# Mutational analysis of a minibinder directed at a DUF2283 protein

The target was a DUF2283 domain-containing protein from Methanobacterium paludis. Its binding site lay mainly on β-strands, bordered by a loop and a short helical segment, and the starting design was a helical minibinder of 72 residues.

Target sequence: MVLSMKKSNVELSFDMDYDYDYQNDSLFLYITDDYDYKRSLRLDNDLILDFDESNVPVAMEILHASKRFNTARLNLRKPLGLNMNIEIGKDYIRIKAAFNINIRNKPTPLELNAEGENSINLPSCATHFAAVA

Starting binder sequence: MSEIINLLRRLLARHKIQKIIFKSQADEIYELVEKEDISDEELREKIKDLLKEMIDSGFEKAKVILEILEEQ

This is the structural model for those sequences.
């Protein structure tokens, strides 16, 4: 993880892991470093962002993940990789995630795009998350 | 029934501090389930009550979980 402290652009990069709860169809994405949970924000019906003591996004819960990605739950058990970007601006939070799965030996990209309001005035920042299966 | 109890287990597994704070109340629920000494309706209400206590303590994620439980 590298933290940039330049005043005009704060960019963070984390290694992440995931945990898919097949029974509840919930996909939990979290940084591999230890973090101290502080608060959560529900961006929409299916997305919950978790933040640490410094208001850095450190985890995300995707509810009804198979429906959100329009795929069978079995396909979410063994992803090939994940890249996610979370952008926090003054008035918005934007998420772009790409989740690669293997369907019948064919790599298939799944995309998630979401946007919500920065209703709690989080500091502006851009965070990149990457996981390798 | 098992889906409801798994929601609680997963919530607490993700949040160490809340797992410690609410351990006694959660363990009481788990024991009732293990002994088959609780109906599905009673279990649902006990879990909702615990989630409400968590919300009152400032654990905002419990509010989202409660909404999910009530949507079922």
């Amino acid at each position: 993880m590298v933290l940039s402290m330049k005043k005009s652009n704060v960019e963070l990069s984390f290694d992440m892991d995931y945990d898919y709860d097949y029974q509840n169809d919930s996909l939990f994405l979290y940084i591999t470093d230890d973090y101290d949970y502080k608060r959560s924000l529900r961006l929409d019906n299916d997305l919950i962002l978790d933040f640490d003591e410094s208001n850095v996004p450190v985890a995300m819960e995707i509810l009804h993940a198979s429906k959100r990605f329009n795929t069978a739950r079995l396909n979410l058990r063994k992803p090939l990789g994940l890249n996610m970007n979370i952008e926090i601006g003054k008035d918005y939070i934007r998420i772009k995630a790409a989740f690669n799965i293997n369907i019948r030996n064919k790599p298939t990209p799944l995309e998630l795009n979401a946007e919500g309001e920065n209703s709690i005035n989080l500091p502006s920042c851009a965070t990149h998350f990457a996981a390798v299966a | 029934m098992s889906e409801i109890i798994n929601l609680l287990r997963r919530l607490l597994a993700r949040h160490k501090i809340q797992k410690i704070i609410f351990k006694s109340q959660a363990d009481e629920i788990y024991e009732l389930v293990e002994k088959e000494d609780i109906s599905d309706e009673e279990l649902r209400e006990k879990i909702k009550d615990l989630l409400k206590e968590m919300i009152d303590s400032g654990f905002e994620k419990a509010k989202v979980i409660l909404e999910i439980l009530e949507e079922q």

The target's strands presented acidic residues (Asp19, Asp21, Asp50, Glu61), basic residues (Arg39, Arg42) and hydrophobic residues (Phe28, Ile48, Leu63). The loop carried Tyr35 and Tyr37, and the helical segment carried Asn24.

Binding was never measured, and all structures and effects described here came from a structure prediction model. Each round was compared with the parent sequence, meaning the best design up to that point.

## Round 1: Leu7Phe

Leu7, in helix 1 of the binder, had no steady target contact before it was replaced by phenylalanine. Predicted affinity was essentially unchanged, and the parent sequence was retained. Phe7 rested against target Glu61, while binder Lys61 lost its salt bridge to that residue and gained contact with target Tyr37. These changes may have offset one another.

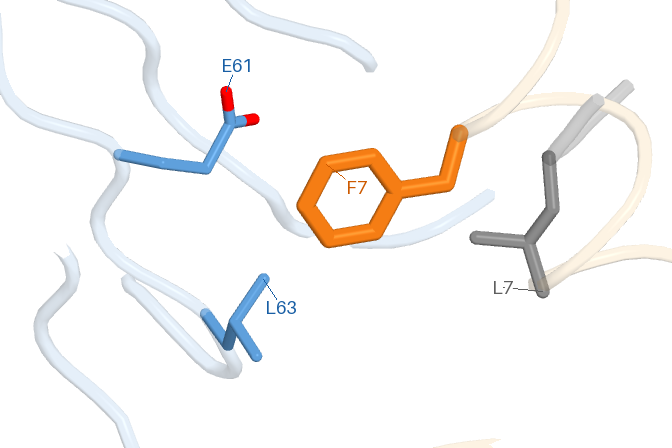
Leu7Phe near target Glu61 and Leu63, with the old side chain in gray, the new one in orange and target residues in blue. The close-ups each come from a single predicted structure, whose polar contacts are dashed; a bond that most other predictions lack is treated as absent in the text.

## Round 2: Arg10Lys

Binder Arg10, in helix 1, formed salt bridges with target Asp21 and Glu61 and a hydrogen bond to Ser26. With lysine in its place, the design ranked about the same and was not adopted. Lys10 could not be placed reliably, so it was unclear whether the conserved charge preserved any of those contacts.

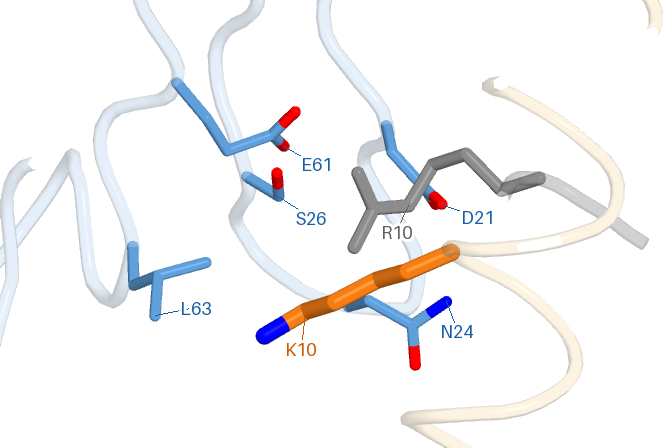
Arg10Lys near target Asp21, Ser26 and Glu61.

## Round 3: Glu3Leu

Leucine replaced Glu3, a helix 1 residue that only grazed target Asn24. The result was a large predicted gain, and the variant became the parent sequence. Leu3 packed against Asn24 and made a backbone hydrogen bond to it. Binder Arg10 also exchanged its salt bridge with target Asp21 for one with Asp19, adding hydrogen bonds to the backbone of Asp19 and Ser26. Removing a negative charge near this acidic surface probably allowed helix 1 to settle more favorably.

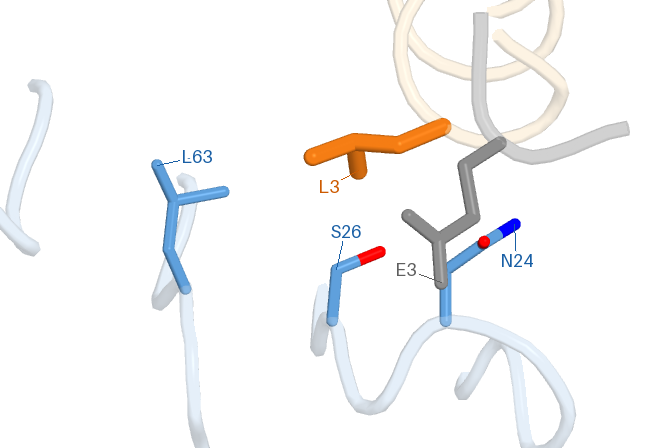
Glu3Leu near target Asn24, Ser26 and Leu63, with the old binder overlaid on the new pose.

## Round 4: Glu71Trp

In helix 4, binder Glu71 formed a salt bridge with target Arg42. Its mutation to tryptophan was expected to reduce affinity sharply and was discarded. The position of Trp71 was uncertain, but loss of the charge pair was a plausible cause, perhaps compounded by the bulky ring.

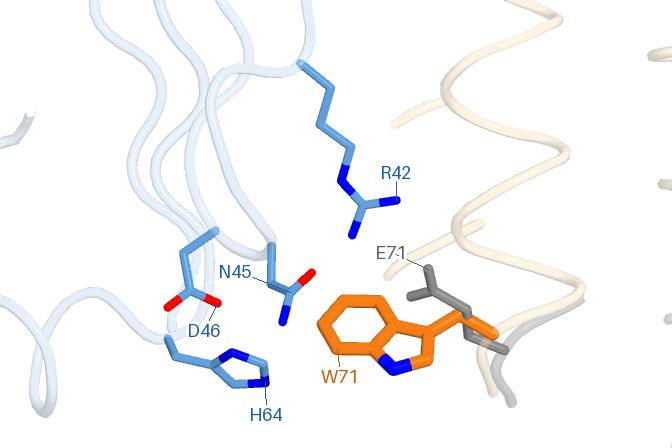
Glu71Trp near target Arg42, Asn45, Asp46 and His64.

## Round 5: Leu11Phe and Gln25Arg

Leu11Phe in helix 1 and Gln25Arg in helix 2 altered two binder residues that lacked steady target contacts. Predicted binding was stronger, and both were carried forward. Phe11 packed against target Tyr37, whereas Arg25 found no consistent partner. Binder Lys61 also reached target Ile48, and binder Leu3 lost its backbone hydrogen bond. The aromatic pairing was the more evident explanation, although neither mutation was tested alone.

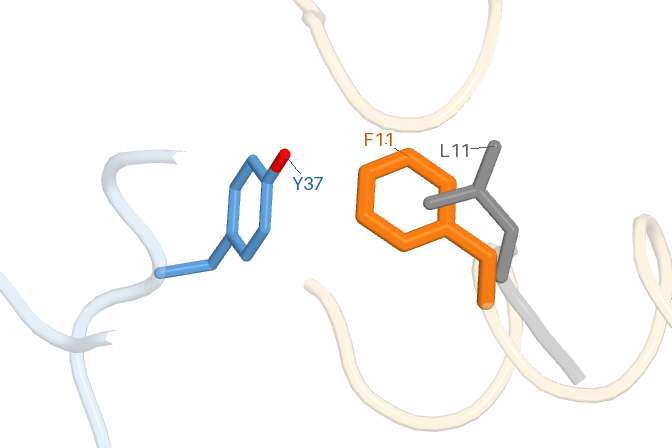
Leu11Phe beside target Tyr37.

## Round 6: Glu60Leu

Binder Glu60, in helix 4, lay against target Arg39 and was changed to leucine. The variant ranked worse and was set aside. Leu60 made only glancing contact with target Tyr37 and Lys38, and binder Lys61 no longer met target Ile48. An acidic side chain probably suited this basic stretch of the target better than a hydrocarbon did.

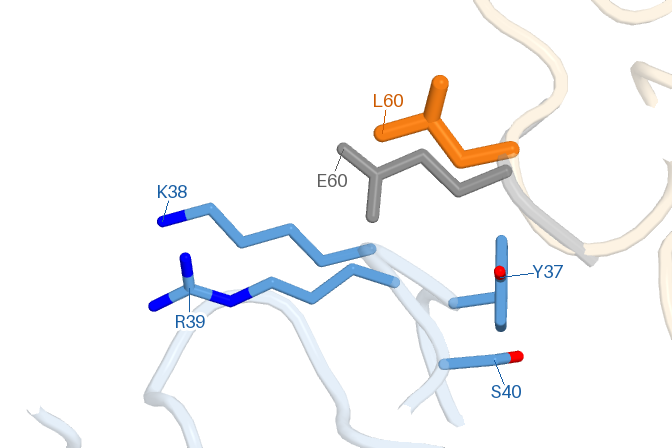
Glu60Leu near target Tyr37, Lys38, Arg39 and Ser40.

## Round 7: Lys61Pro

Proline was substituted for binder Lys61 in helix 4. The lysine formed salt bridges with target Asp50 and Glu61, packed against Tyr37, Ser40, Ile48 and Asp50, and made a backbone hydrogen bond to Tyr37. A large predicted loss followed, and lysine was retained. Pro61 kept only the packing against target Tyr37, while binder Phe11 lost its contact with that ring. Proline lacks both a charge and a backbone amide hydrogen, which likely accounted for much of the loss.

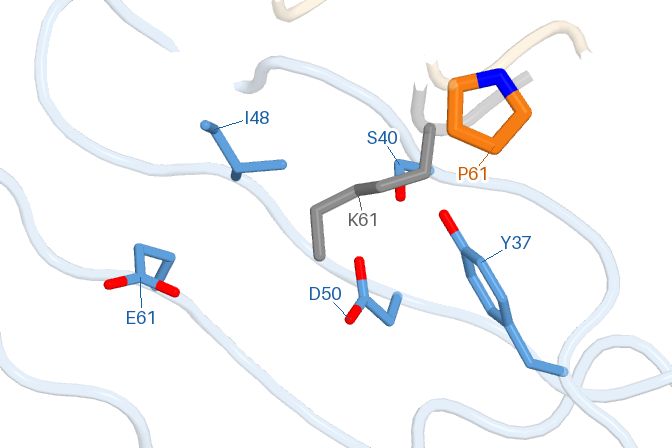
Lys61Pro among target Tyr37, Ser40, Ile48, Asp50 and Glu61.

## Round 8: Glu67Val and Glu71Ala

Glu67Val and Glu71Ala removed two acidic groups from helix 4, the first of which brushed target Arg42 while the second formed a salt bridge with it. Predicted affinity was much lower, and neither was kept. The new residues had no dependable placement. As in round 4, removal of negative charge near Arg42 may have been responsible, though the two contributions could not be separated.

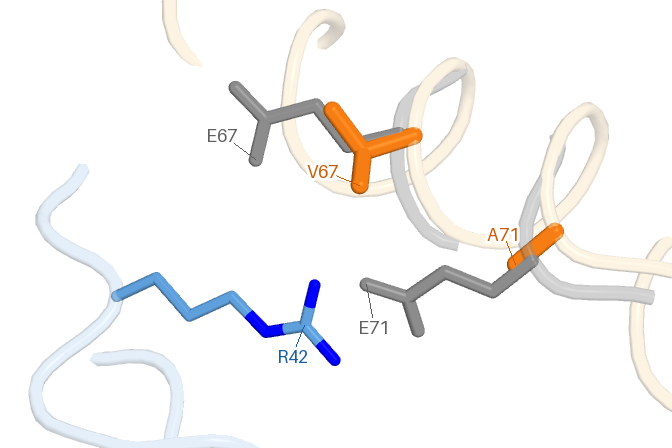
Glu67Val and Glu71Ala near target Arg42, with the variant overlaid on the earlier pose.

## Round 9: Lys61Tyr

Binder Lys61, the charge partner of target Asp50 and Glu61, was next mutated to tyrosine. Predicted binding was weaker, so the parent sequence stood. Tyr61 preserved the backbone hydrogen bond to target Tyr37 and the packing against Ser40 and Ile48, but formed no salt bridges. Binder Arg10 also lost its hydrogen bonds to target Ser26. The retained contacts may explain why tyrosine cost less than proline, yet they apparently could not replace the charge.

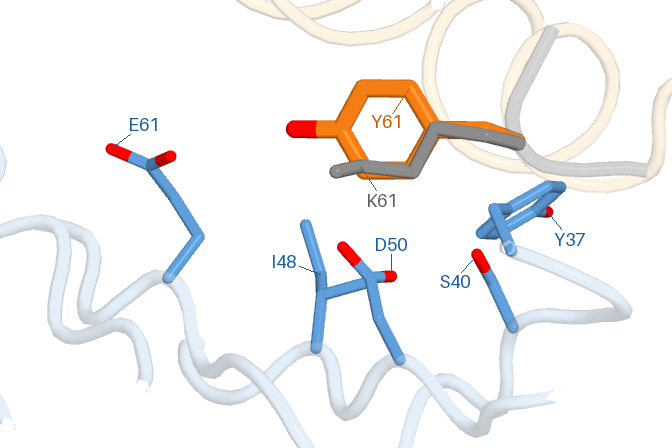
Lys61Tyr among target Tyr37, Ser40, Ile48, Asp50 and Glu61.

## Round 10: Glu60Lys

Glu60Lys reversed the charge of the binder residue lying against target Arg39. This design ranked far worse and was dropped. Lys60 scarcely reached target Tyr37 and Arg39. Elsewhere, binder Arg14 lost contact with target Asp33 and Tyr35, as did binder Lys61 with target Ile48. The decline from glutamate through leucine to lysine suggested an electrostatic preference, with Arg39 repelling a positive neighbor.

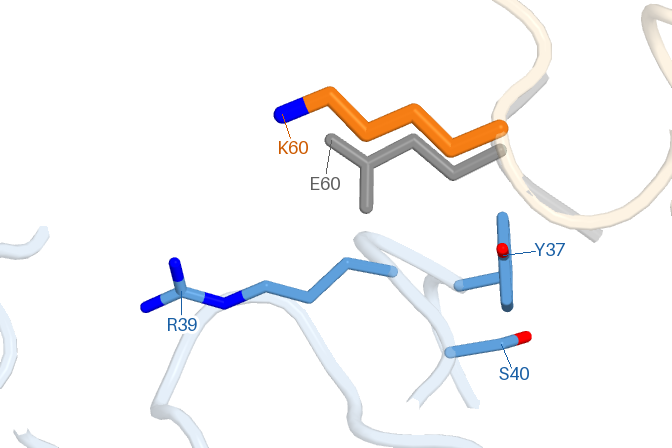
Glu60Lys near target Tyr37, Arg39 and Ser40.

## Round 11: Arg10Lys and Phe11Leu

Arg10Lys was combined with the reversion Phe11Leu. In the parent sequence, Arg10 bridged target Asp19 and Glu61, hydrogen-bonded to Asp19 and Ser26 and lay against Phe28, while binder Phe11 touched target Tyr37. The pair was expected to reduce affinity greatly and was rejected. Lys10 retained only a hydrogen bond to target Ser26 and the Glu61 salt bridge. Leu11 had no steady contact, and binder Arg14 lost its links to target Ile31, Asp33 and Tyr35. The contrast with round 2 could reflect the missing aromatic ring, the network Arg10 had since acquired, or both.

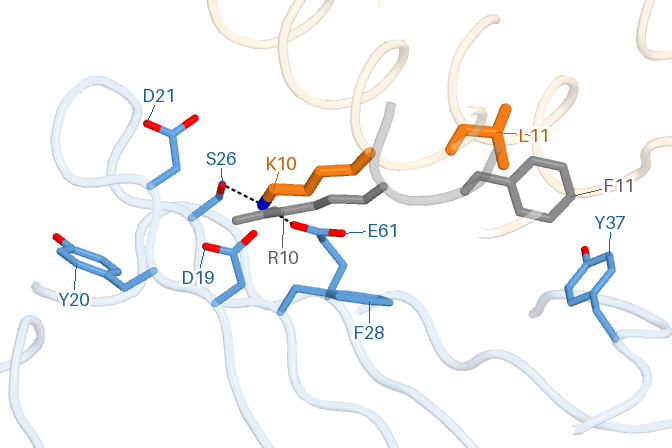
Arg10Lys and Phe11Leu near target Asp19, Ser26, Phe28, Tyr37 and Glu61.

## Round 12: Glu67Gln

Binder Glu67, in marginal contact with target Arg42, was converted to its neutral counterpart, glutamine. No appreciable change in affinity was predicted, and glutamate was kept. Gln67 touched Arg42 just as lightly, suggesting that this charge was dispensable. Binder Glu60 also lost its packing against target Arg39 without evident cost.

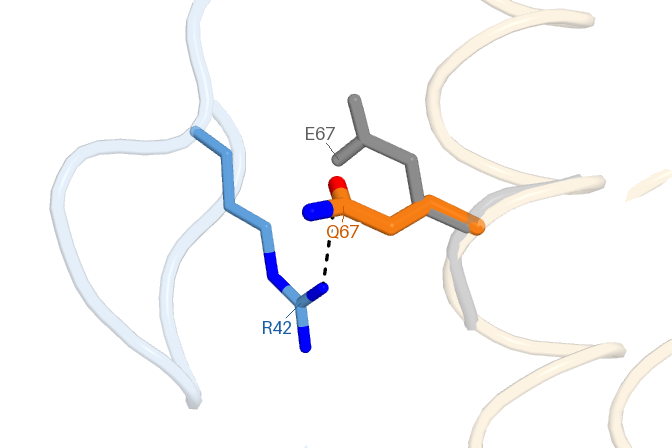
Glu67Gln beside target Arg42.

## Round 13: Leu7Lys

By this stage binder Leu7 packed against target Glu61. Replacing it with lysine made predicted binding far weaker, and leucine was retained. Although a salt bridge might have been anticipated, Lys7 had no well-defined position. One possibility was that another positive charge was unfavorable where binder Arg10 and Lys61 already engaged the same glutamate.

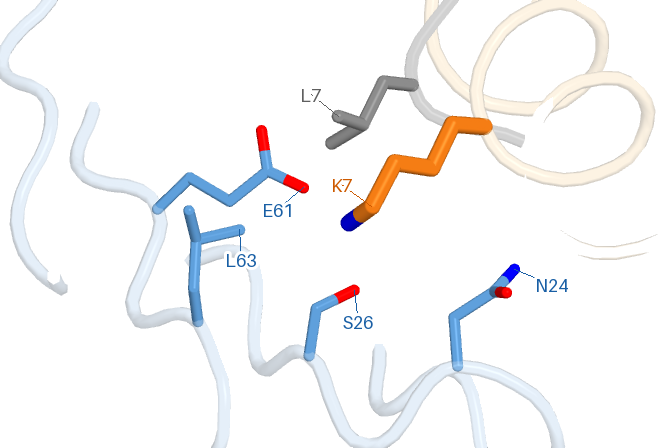
Leu7Lys near target Asn24, Ser26, Glu61 and Leu63.

## Round 14: Leu7Gly and Glu71Ala

Leu7Gly removed the side chain resting on target Glu61, and Glu71Ala removed the salt-bridge partner of target Arg42. Together they produced a large predicted loss and were discarded. Neither new residue could be located with confidence. Glycine may have destabilized helix 1 while alanine loosened the hold of helix 4, but their individual effects were unresolved.

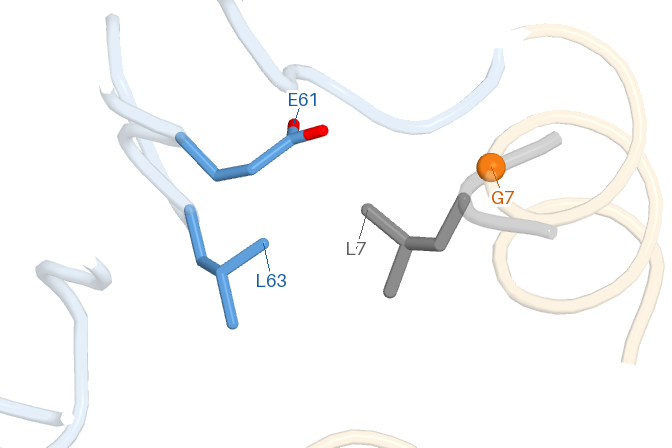
Leu7Gly near target Glu61 and Leu63, with the variant overlaid on the earlier pose.

## Round 15: Arg10Ser and Phe11Met

Serine replaced binder Arg10, which engaged target Asp19, Ser26, Phe28 and Glu61, and methionine replaced binder Phe11, the partner of target Tyr37. Predicted affinity was far lower, leaving the parent sequence in place. Ser10 only hydrogen-bonded to target Glu61, and Met11 made no lasting contact. The binder shifted: its Arg14 paired with target Asp19, and the start of helix 1 lost contacts with target Asp21 and Asn24. The original pair therefore seemed to help hold this helix in register.

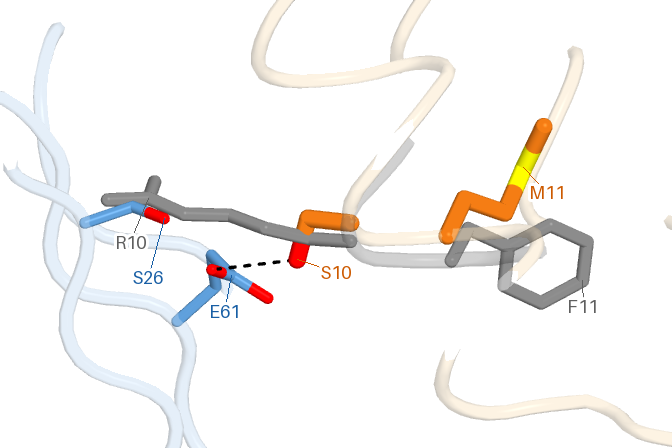
Arg10Ser and Phe11Met near target Ser26 and Glu61, with the old binder overlaid on the new pose.

## Round 16: Arg10Phe and Glu67Arg

Arg10Phe replaced the binder residue bridging target Asp19 and Glu61, while Glu67Arg altered the one skirting target Arg42. The variant ranked much worse and was not pursued. Both new side chains were too uncertain for contacts to be assigned. Phenylalanine cannot reproduce the polar bonds of arginine, and Arg67 may have repelled target Arg42, so either could have contributed.

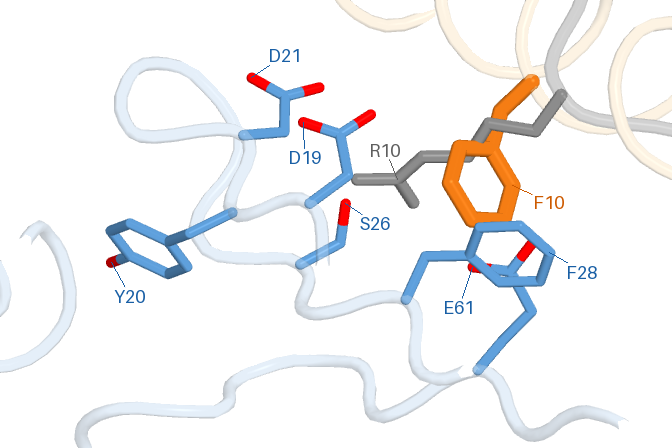
Arg10Phe near target Asp19, Ser26, Phe28 and Glu61, with the variant overlaid on the earlier pose.

## Round 17: His15Asn and Ile17Lys

His15Asn changed a binder loop residue lying against target Tyr37, and Ile17Lys changed a helix 2 residue with no steady target contact. Predicted affinity was higher, and both entered the parent sequence. Asn15 still met Tyr37, and Lys17 found no regular partner. Binder Glu60 and Lys61 lost their packing against target Arg39 and Ile48, respectively. The contacts did not explain the gain, and neither mutation could be credited alone.

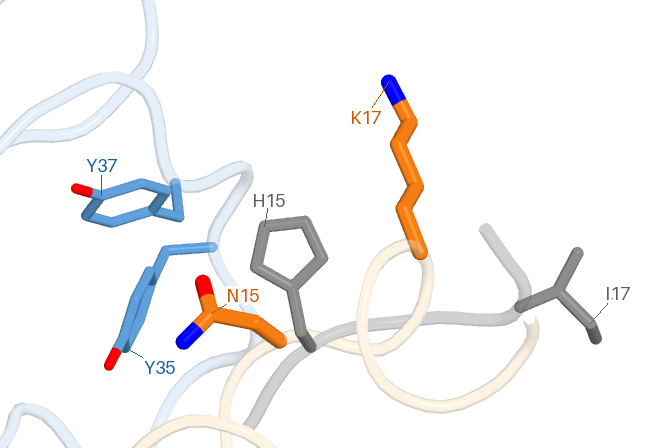
His15Asn and Ile17Lys with target Tyr35 and Tyr37.

## Round 18: Phe11Trp

Binder Phe11, which packed against target Tyr37, was enlarged to tryptophan. This brought a predicted loss, and phenylalanine was kept. Trp11 touched the same residue, so the contacts offered no clear cause, although the larger ring may have fitted less comfortably.

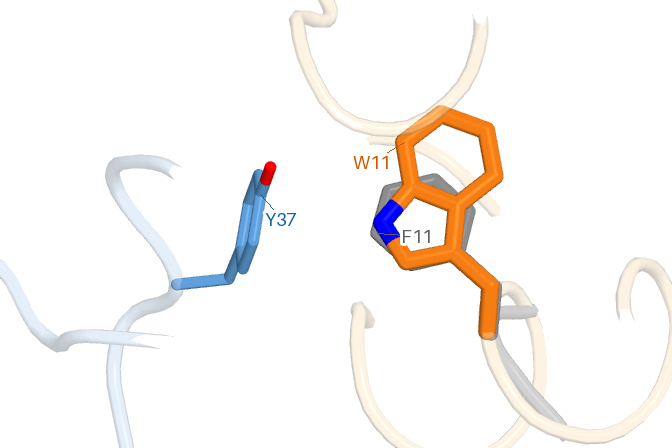
Phe11Trp beside target Tyr37.

## Round 19: Lys19Leu

Binder Lys19, in helix 2, had no persistent contact with the target. Its mutation to leucine was expected to enhance affinity and was adopted. Leu19 likewise made no steady contact, but binder Gln18 and Phe59 now packed against target Tyr37, and Gln18 hydrogen-bonded to its backbone. The benefit was probably indirect, perhaps arising from altered packing within the binder.

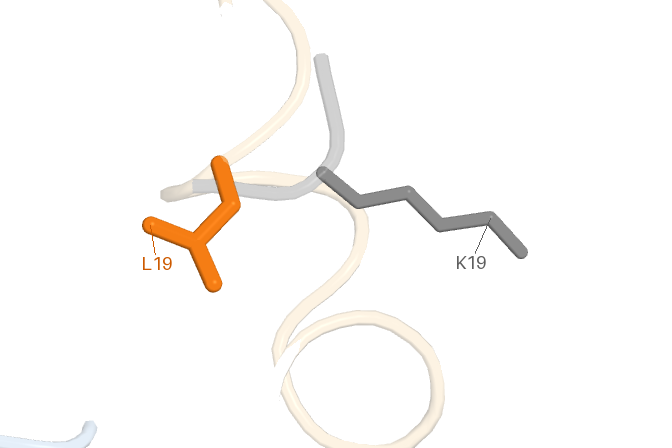
Lys19Leu, with no target residue close enough to be drawn.

## The final design and the preferences of the target

The best design overall came from round 19 and ranked far better than the starting binder, with a confidently predicted interface. It carried Glu3Leu, Leu11Phe, His15Asn, Ile17Lys, Lys19Leu and Gln25Arg.

Final binder sequence: MSLIINLLRRFLARNKKQLIIFKSRADEIYELVEKEDISDEELREKIKDLLKEMIDSGFEKAKVILEILEEQ

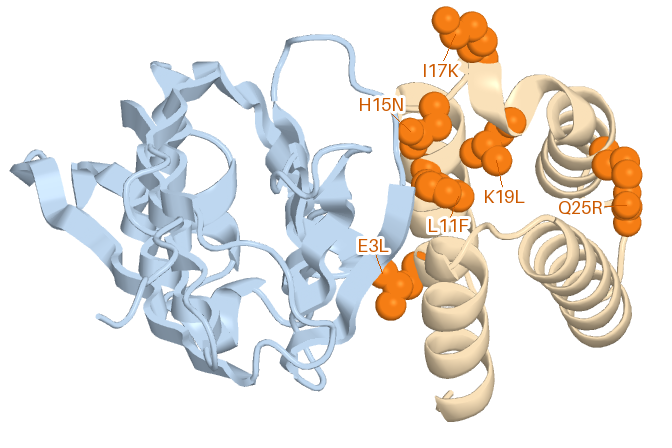
The final complex, with the target in pale blue, the binder in pale orange and side chains that differ from the start as orange spheres.

The predictions favored a binder that complemented the target's charges. Long, basic side chains suited the acidic strands, with binder Arg10 reaching target Asp19 and Glu61, and binder Lys61 reaching target Asp50 and Glu61. Conversely, glutamate was favored at binder positions 60 and 71, near target Arg39 and Arg42, whereas position 67 tolerated neutral glutamine.

Around these charges, the predictions favored leucine over glutamate at binder position 3, a hydrophobic residue at position 7, and leucine over lysine at position 19, outside the interface. Target Tyr37 was a focus of packing for binder Phe11, Asn15, Gln18 and Phe59, with phenylalanine preferred to tryptophan at position 11. Binder Arg14 and Val64 also contacted the target but were never varied. The changes to avoid, on this computed evidence, were removing the positive charge at binder position 10 or 61, removing the negative charge at 60 or 71, and introducing lysine at 7 or 60.